# Side-chain replacements in a minibinder against a Prevotellaceae tetratricopeptide repeat protein

The binder covers a mostly helical surface of a tetratricopeptide repeat protein from Prevotellaceae, where nonpolar side chains lie among polar and charged ones. All structures and effects on binding described here are estimates from a structure prediction model, presumably reasonable but never measured.

Target sequence: MKLFRNLFRKKERKEPEVTVAEHERPIFEGQEAATEESAQTAESSDSLLDTFNRLQQQADKSPEDTDLLLRMAEIAYQLKDYVAMQDACEKAIVVDNRLLRAYHLYAQACSAQHDTINAIAMSTKAIMLLEEQDTAYPSAAELYRLRGQQLMLVGDKAGAETDMKKMLQLDSSAARQVSGDFEAEGRD

Starting binder, 67 residues: LLEEVRQFFDLIERYGGTPAQQRRAVAMLALMIDPDEYPDVVEAIKEMLDDGASPEDILDEVEEMLA

Backbone model:
């Protein structure tokens, strides 16, 4: 576990250390103003950030509460902070490495960062858990869509087609009186 | 376990990616392995990643440990 935390911390150190590095010289007034002007995000982002920080405080008190960690990952996705999203998912996986939702959200973060190999790898793990557990997963169709889209990006058209078919089979409108809607179109 | 590890490394080999992406994938594999059942395997993966070992060398070591 320490190995992964060191990798993350090295990537995140850039921002804090840059700020600290300027402390020994006379402070120029423009430095602070430029920082505040750059942080002018939409009000909804400020509200989401407040929510994320509250969840973080709760997770600090209950570090094995995977529901809190998954909620943090979902908020991080809305904030477009995919590094924070992955961090929350990794913490959840440390607690429960069979937690399907954590792998699914991690794959989403990878996809958003154009990390196609990890998007495929993590969505594959989530799909394996889905099929093994035989438990209803409300986002199952979205999971197959995610992997199918990533497989198309790497040129695996057959795998993408298989995943898209599974996505359609998982459609919540389960009353399929015409079996195989797309297959029935061919001849008749 | 060994079949799952091989399938995971097969993904890395088949789809490629940058060295940084491959290292991330191997780091995630270490999280997916139960540390109570395979503590030596998890530790070996983490140590080899820290030492900068290639995914191929890590797979070879894990295969030896699980053989």
């Amino acid at each position: 576990m320490k190995l992964f935390r060191n990798l993350f911390r090295k990537k995140e150190r850039k921002e804090p250390e840059v700020t600290v590095a300027e402390h020994e010289r006379p402070i120029f007034e423009g430095q602070e103003a430029a920082t505040e002007e750059s942080a002018q995000t939409a009000e909804s982002s400020d509200s989401l950030l407040d929510t994320f920080n509250r969840l973080q405080q709760q997770a600090d008190k209950s570090p094995e509460d995977t529901d809190l960690l998954l909620r943090m990952a979902e908020i991080a996705y809305q904030l477009k902070d995919y590094v924070a999203m992955q961090d929350a998912c990794e913490k959840a996986i440390v607690v429960d490495n069979r937690l399907l939702r954590a792998y699914h959200l991690y794959a989403q973060a990878c996809s958003a960062q154009h990390d196609t190999i990890n998007a495929i790898a993590m969505s594959t793990k989530a799909i394996m858990l889905l099929e093994e557990q035989d438990t209803a997963y409300p986002s199952a169709a979205e999971l197959y869509r995610l992997r199918g889209q990533q497989l198309m990006l790497v040129g695996d058209k057959a795998g993408a087609e298989t995943d898209m078919k599974k996505m359609l089979q998982l459609d919540s409108s389960a009353a399929r009186q015409v079996s195989g809607d797309f297959e029935a179109e061919g001849r008749d | 376990l060994l079949e799952e590890v091989r399938q995971f490394f097969d993904l890395i080999e088949r789809y490629g990616g940058t060295p940084a992406q491959q290292r991330r994938a191997v780091a995630m594999l270490a999280l997916m392995i139960d540390p109570d059942e395979y503590p030596d395997v998890v530790e070996a993966i983490k140590e080899m990643l820290d030492d900068g070992a290639s995914p191929e060398d890590i797979l070879d070591e894990v295969e030896e440990m699980l053989a």

Initially, the binder's first helix lies against target Ile120, Ala121, Met122 and Val154. Its second helix runs from target Asp115 and Asn118 toward Glu90 and Asn97. Each trial modifies the parent, the best design so far, and its replacements are kept only if it comes out ahead.

## Tyr15Phe + Gln21Pro

Binder Tyr15, in the first helix, touches target Ile120 and Val154 and hydrogen-bonds to Asp156. Binder Gln21, in the second, meets target Asp115 and Asn118. Predicted affinity decreases when both are replaced. The binder shifts, Phe15 lacks the bond to Asp156, and Pro21 leaves Asp115. Either loss could matter, as could strain from proline in a helix.

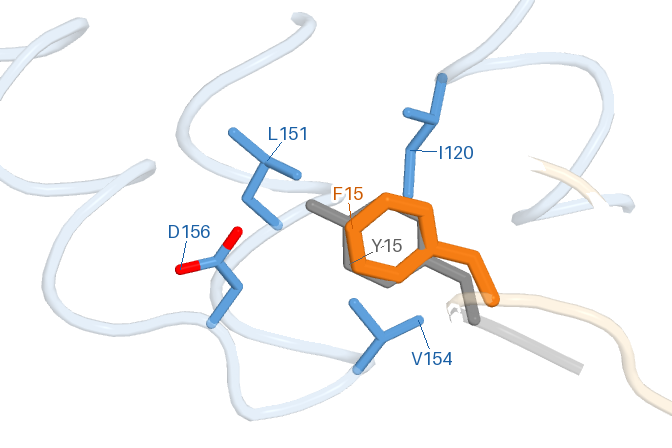
Tyr15Phe near target Ile120, Leu151, Val154 and Asp156 (blue), with the old side chain gray, the new one orange and the parent overlaid on the new pose. These views use one predicted model apiece and draw its polar contacts as dashes; the text follows the consensus of the predictions, so the two can differ.

## Leu11Ile + Ile33Thr

Binder Leu11 rests on target Ile120 and Ala121, while binder Ile33, in a loop, grazes target Asn97. The variant comes out far behind in the prediction. It cannot be placed reliably, so contacts offer no explanation, although β-branched isoleucine may fit the first helix less well than leucine.

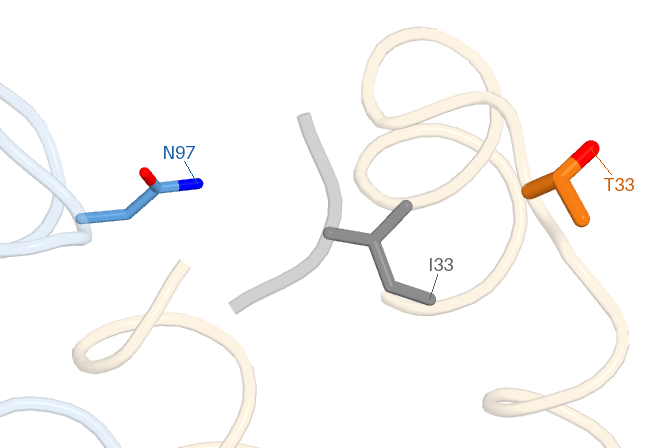
Ile33Thr near target Asn97, with the variant overlaid on the parent's pose.

## Ala25Lys + Ile33Thr

The same loop replacement now accompanies one at binder Ala25, which has a backbone hydrogen bond with target Asn118. The pair is predicted to be very harmful. No dependable binding arrangement emerges. A charged side chain may be hard to accommodate at position 25, but Ile33Thr could also be responsible.

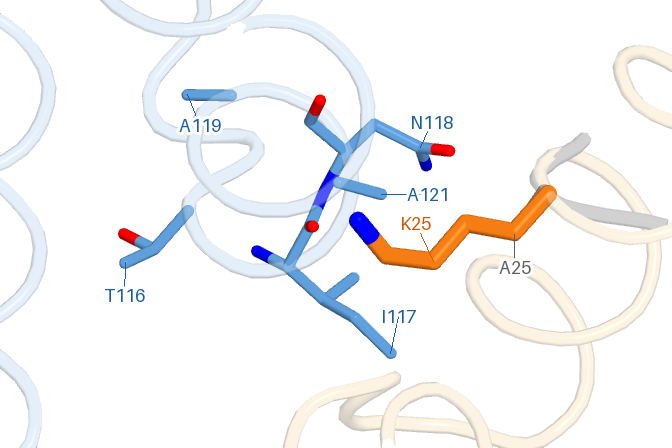
Ala25Lys near target Ile117, Asn118 and Ala121, with the variant overlaid on the parent's pose.

## Tyr15Phe + Arg23Gly

This trial removes the binder's Tyr15 hydroxyl, the partner of target Asp156, and the side chain of binder Arg23, which has no lasting target contact. It comes out behind in the prediction. The binder moves, and Phe15 retains only target Val154. The missing hydrogen bond may contribute, and glycine may loosen the second helix.

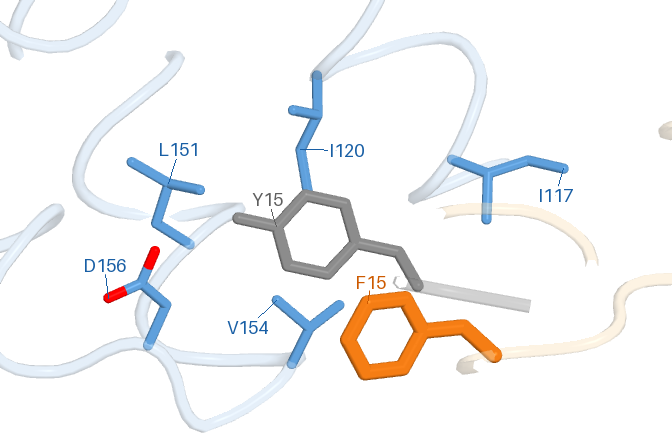
Tyr15Phe with target Ile120, Val154 and Asp156.

## Leu11Phe + Lys46Phe

Binder Leu11 contacts target Ile120 and Ala121, whereas Lys46, in the binder's third helix, has no regular partner. Predicted affinity is essentially unchanged. In a shifted pose, Phe11 adds target Ile117, and Phe46 reaches the target's Phe4 and Phe8. Contacts lost elsewhere, at target Met122 and Glu90, may offset these gains.

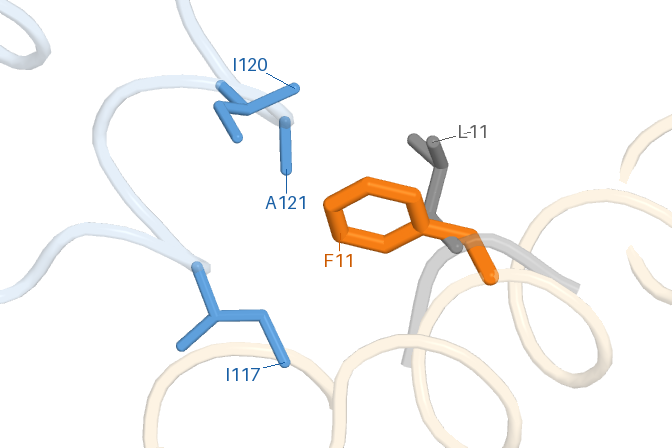
Leu11Phe with target Ile117, Ile120 and Ala121.

## Phe8Tyr + Phe9Lys

In the binder's first helix, Phe8 lies against target Ala121 and Met122, and binder Phe9 makes no consistent target contact. The variant comes out ahead in the prediction and becomes the parent. Tyr8 keeps only Ala121 and Lys9 finds no partner, so the contacts do not explain the gain. More polar side chains may suit these positions.

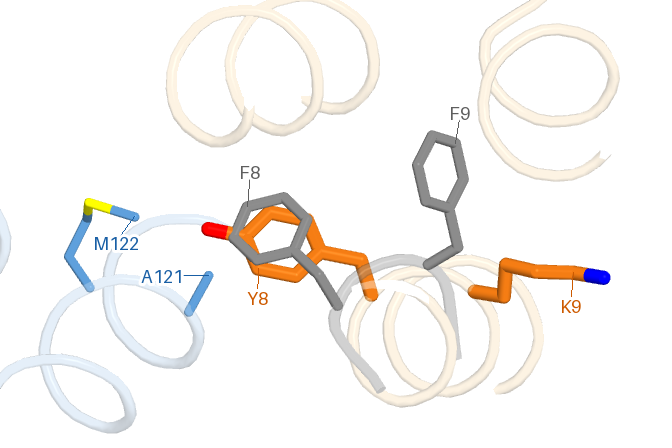
Phe8Tyr + Phe9Lys with target Ala121 and Met122.

## Gln21Arg + Arg24His

Binder Gln21 now contacts target Asp115, Ile117 and Asn118. Binder Arg24 forms a salt bridge with Asp115, hydrogen-bonds to target Tyr106 and touches Asn118. Replacing both makes predicted affinity decrease sharply. The model finds no convincing placement. Histidine, shorter and mostly neutral, probably cannot maintain the salt bridge, though its effect is not isolated.

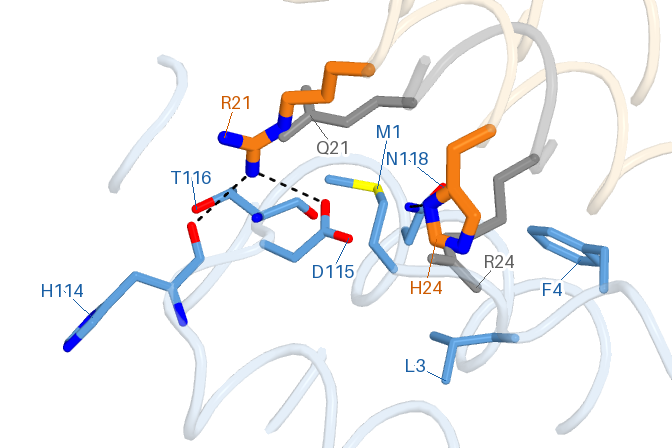
Gln21Arg + Arg24His with target His114, Asp115, Thr116 and Asn118.

## Ile12Val + Tyr15Phe + Ala25Gly

Three binder side chains are trimmed: Ile12 at the edge of target Ile117, Tyr15 bonded to target Asp156, and Ala25 beside target Asn118. The combination is predicted to be harmful. The binder repositions, with Val12 and Phe15 against Ile117, but positions 15 and 25 lose their hydrogen bonds. The new contacts apparently do not compensate.

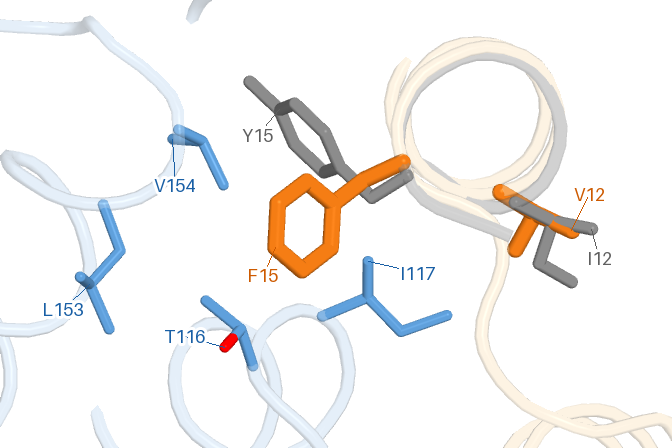
Ile12Val + Tyr15Phe near target Thr116, Ile117 and Val154, with the parent overlaid on the new pose.

## Leu11Val + Gln21Ser

Binder Leu11 spans target Ile117, Ile120 and Ala121, and binder Gln21 leans on target Asp115 and Ile117. With both shortened, the design falls behind in the prediction. Ser21 gains a hydrogen bond to Asp115, but Val11 no longer reaches Ala121. Reduced coverage of this nonpolar patch is a plausible cause.

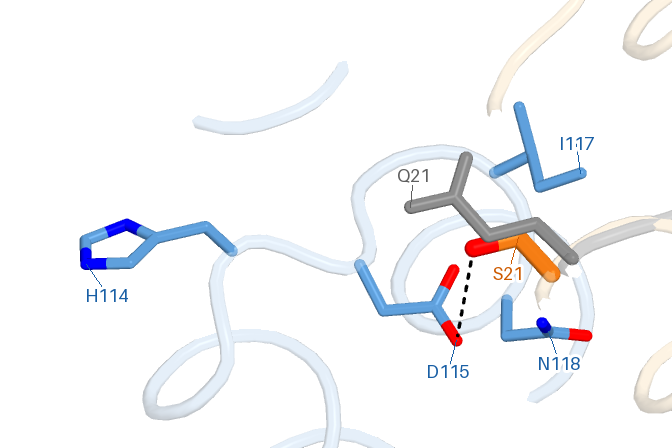
Gln21Ser with target His114, Asp115, Ile117 and Asn118.

## Glu4Gln + Arg14Asn

Binder Glu4 pairs with the charge of target Lys125 and touches Met128, while binder Arg14 has no persistent partner. Neutralizing both decreases predicted affinity. Gln4 keeps Met128 but loses the salt bridge. That loss is the likeliest reason, although asparagine is also a poorer helix former than arginine.

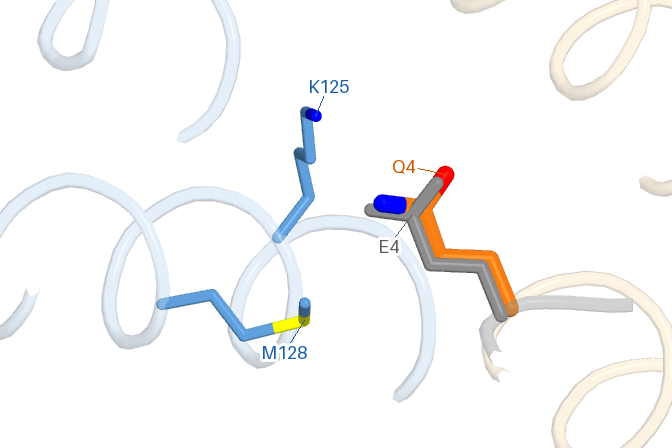
Glu4Gln with target Lys125 and Met128.

## Leu11Phe + Asp34His

Binder Leu11 sits on target Ile117, Ile120 and Ala121, and the binder's loop residue Asp34 brushes target Asn97. The replacements are predicted to be harmless but bring no advantage, so the parent stays. Phe11 covers the same residues and His34 meets target Arg98. Both Leu11Phe trials suggest that the patch accepts a ring without needing one.

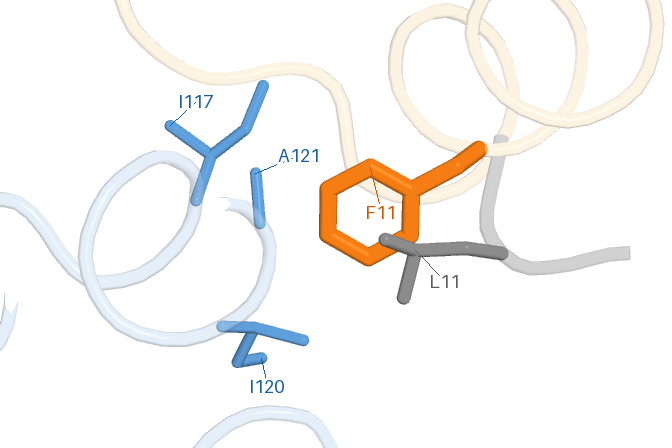
Leu11Phe beside target Ile117, Ile120 and Ala121.

## Ala25Leu + Ser54Asp

Binder Ala25 has its backbone bond with target Asn118, whereas Ser54, in a binder loop, has no stable target contact. Predicted affinity decreases greatly. The variant has no trustworthy pose. Branched leucine may crowd the surroundings of Asn118 in this parent, but an effect of Asp54 cannot be excluded.

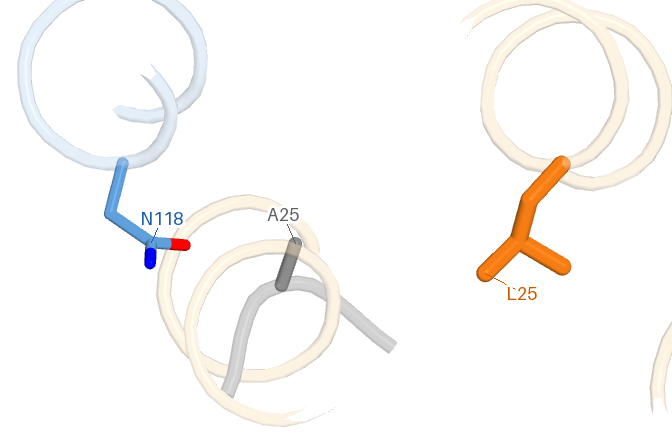
Ala25Leu near target Asn118, with the variant overlaid on the parent's pose.

## Ala27Met + Met32Arg + Asp50His

Of these binder residues, only Met32 steadily engages the target, touching Tyr103 and Lys125 and making a backbone hydrogen bond with Asn97. The trial comes out far behind in the prediction. Arg32 keeps those contacts but puts a positive charge near Lys125, which suggests repulsion. Binder Tyr15 also loses its bond to target Asp156, which pairs with binder Arg14 instead.

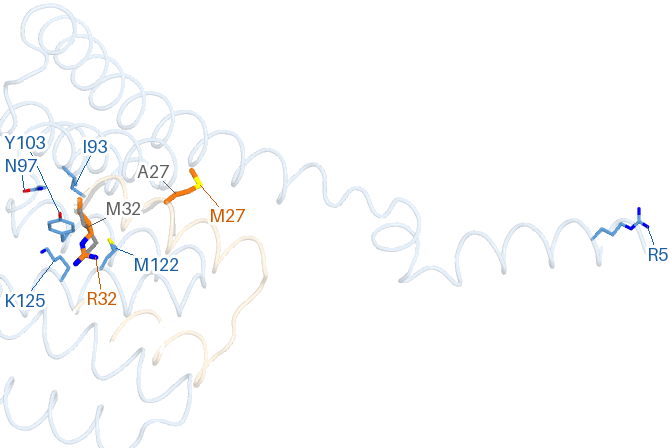
Ala27Met + Met32Arg with target Asn97, Tyr103, Met122 and Lys125.

## Tyr8Arg + Arg23Tyr + Leu31Val

Binder Tyr8 touches target Ala121, binder Leu31 touches target Glu90, and binder Arg23 has no regular partner. Predicted affinity increases, and all three replacements are carried forward. Arg8 retains Ala121, Tyr23 stays unengaged, and Val31 meets target Ile93, a better chemical match than glutamate.

Elsewhere, binder Gln7 gains a hydrogen bond to target Thr124 and binder Met32 regains target Met122, while the bond from binder Tyr15 to target Asp156 disappears. The benefit may be spread across these adjustments, and no single replacement can be credited.

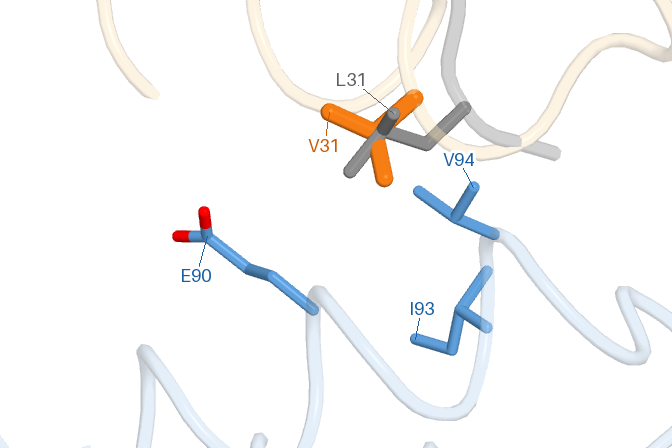
Leu31Val with target Glu90, Ile93 and Val94.

## Tyr15Ile + Met28Tyr

Binder Tyr15 now rests on target Thr116, Ile117 and Val154, and binder Met28 lies among target Glu90, Tyr106 and Met122. This pair is predicted to be strongly harmful. Ile15 loses Thr116 while Tyr28 keeps the same neighbors, which hardly explains so large an effect. A rigid ring may fit position 28 less well than flexible methionine.

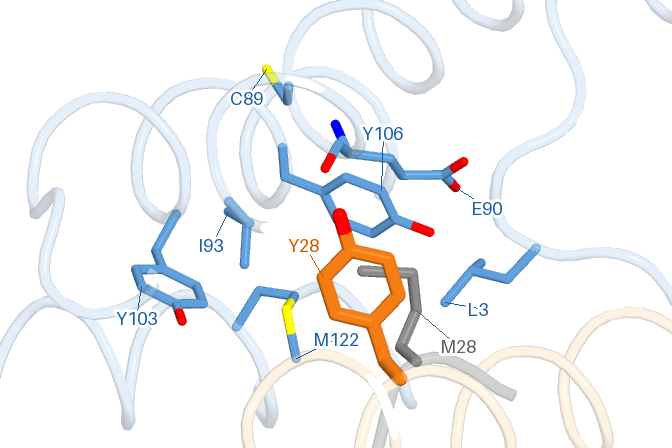
Met28Tyr with target Glu90, Tyr106 and Met122.

## Tyr15Phe + Met32Gln

Binder Tyr15 again starts against target Thr116, Ile117 and Val154, with binder Met32 against target Tyr103, Met122 and Lys125. The variant comes out level in the prediction and is not kept. Phe15 gives up Ile117 and Gln32 gives up Met122 and Lys125, while binder Arg24 gains a salt bridge to target Glu90. Removing the hydroxyl may cost less here because this parent already lacks the bond to target Asp156.

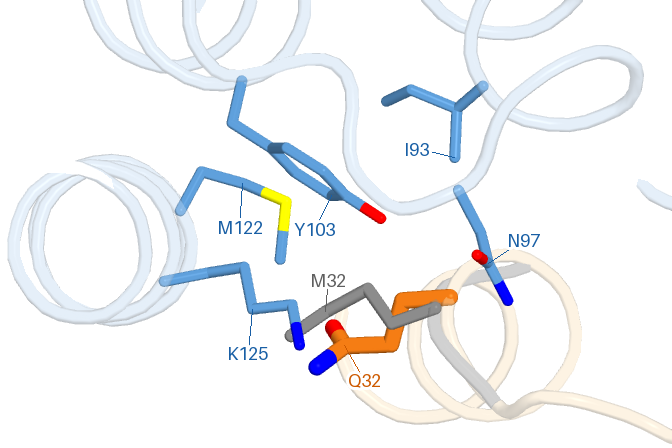
Met32Gln near target Asn97, Tyr103, Met122 and Lys125, with the parent overlaid on the new pose.

## Gln21Asn + Ala25Met

Binder Gln21 and Ala25 both have backbone hydrogen bonds with target Asn118, and Gln21 also touches target Asp115 and Ile117. The pair is predicted to be helpful and enters the parent. Asn21 adds a hydrogen bond to Asp115, and Met25 lies across Ile117 and Asn118.

Unbranched, uncharged methionine may settle where leucine and lysine do not. However, those trials had a different parent and other accompanying replacements, so the fit may depend on context.

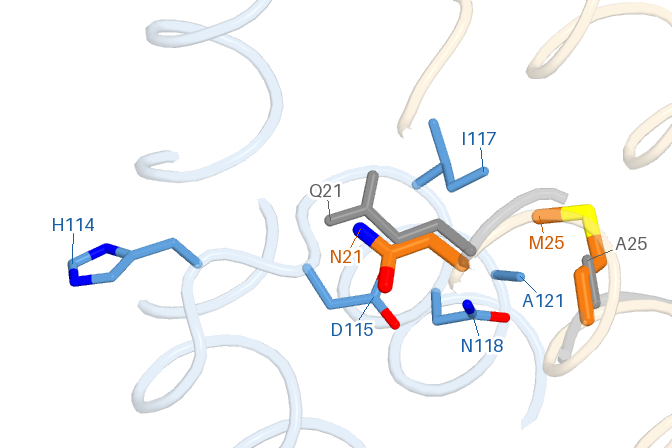
Gln21Asn + Ala25Met with target Asp115, Ile117 and Asn118.

## Ile12Lys + Asn21Asp + Met28Ile

Binder Ile12 skims target Ile117, binder Asn21 bonds to target Asp115, and binder Met28 contacts target Glu90, Tyr106 and Met122. The prediction puts this variant far behind. Its position on the target is uncertain. Repulsion between Asp21 and Asp115, a charge beside Ile117 and branching at position 28 are all possible causes.

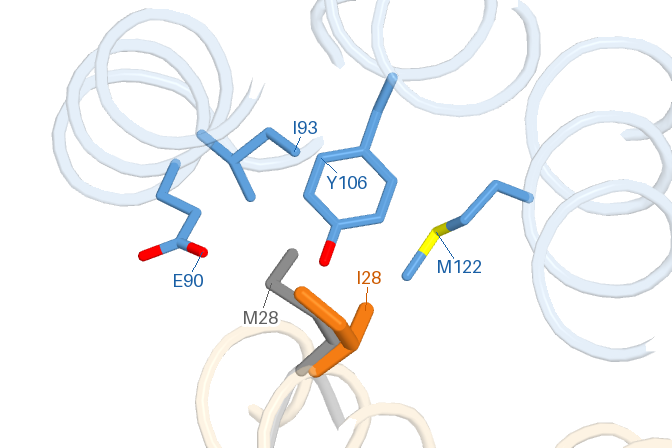
Met28Ile near target Glu90, Ile93, Tyr106 and Met122, with the variant overlaid on the parent's pose.

## Phe8Arg + Phe9Lys + Gln21Asn + Arg23Tyr + Ala25Met + Leu31Val

The best design carries these six replacements. It comes out far ahead of the starting binder in the prediction, and its interface is modelled with confidence.

Final sequence: LLEEVRQRKDLIERYGGTPANQYRMVAMLAVMIDPDEYPDVVEAIKEMLDDGASPEDILDEVEEMLA

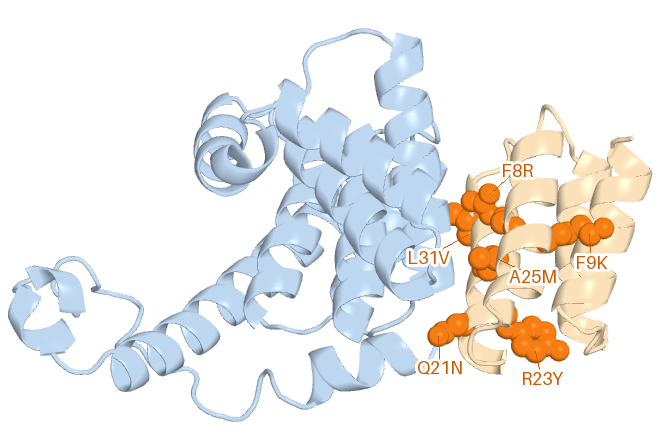
The whole final complex, with the target pale blue, the binder pale orange and side chains that differ from the start as orange spheres.

On the binder's first helix, the predictions favor glutamate at position 4 opposite target Lys125, and leucine or phenylalanine at 11 over target Ile117, Ile120 and Ala121. They also favor an aromatic ring, most consistently tyrosine, at 15 beside target Val154. Binder Gln7 bonds to target Thr124, and position 8 can cover Ala121 with arginine.

On the second helix, they favor asparagine at 21 and arginine at 24 around target Asp115 and Asn118. Flexible methionines suit position 25 against target Ile117, position 28 against target Tyr106 and Met122, and position 32 against target Tyr103, where glutamine also appears tolerable. Valine at 31 matches target Ile93.

The predictions disfavor like charges near target Lys125 or Asp115, removal of the salt bridges, glycine or proline in the second helix, and β-branched residues at binder positions 11, 15 and 28. Leucine or lysine at 25 and tyrosine at 28 also fare poorly. Because every trial combines replacements, each of these preferences remains an inference.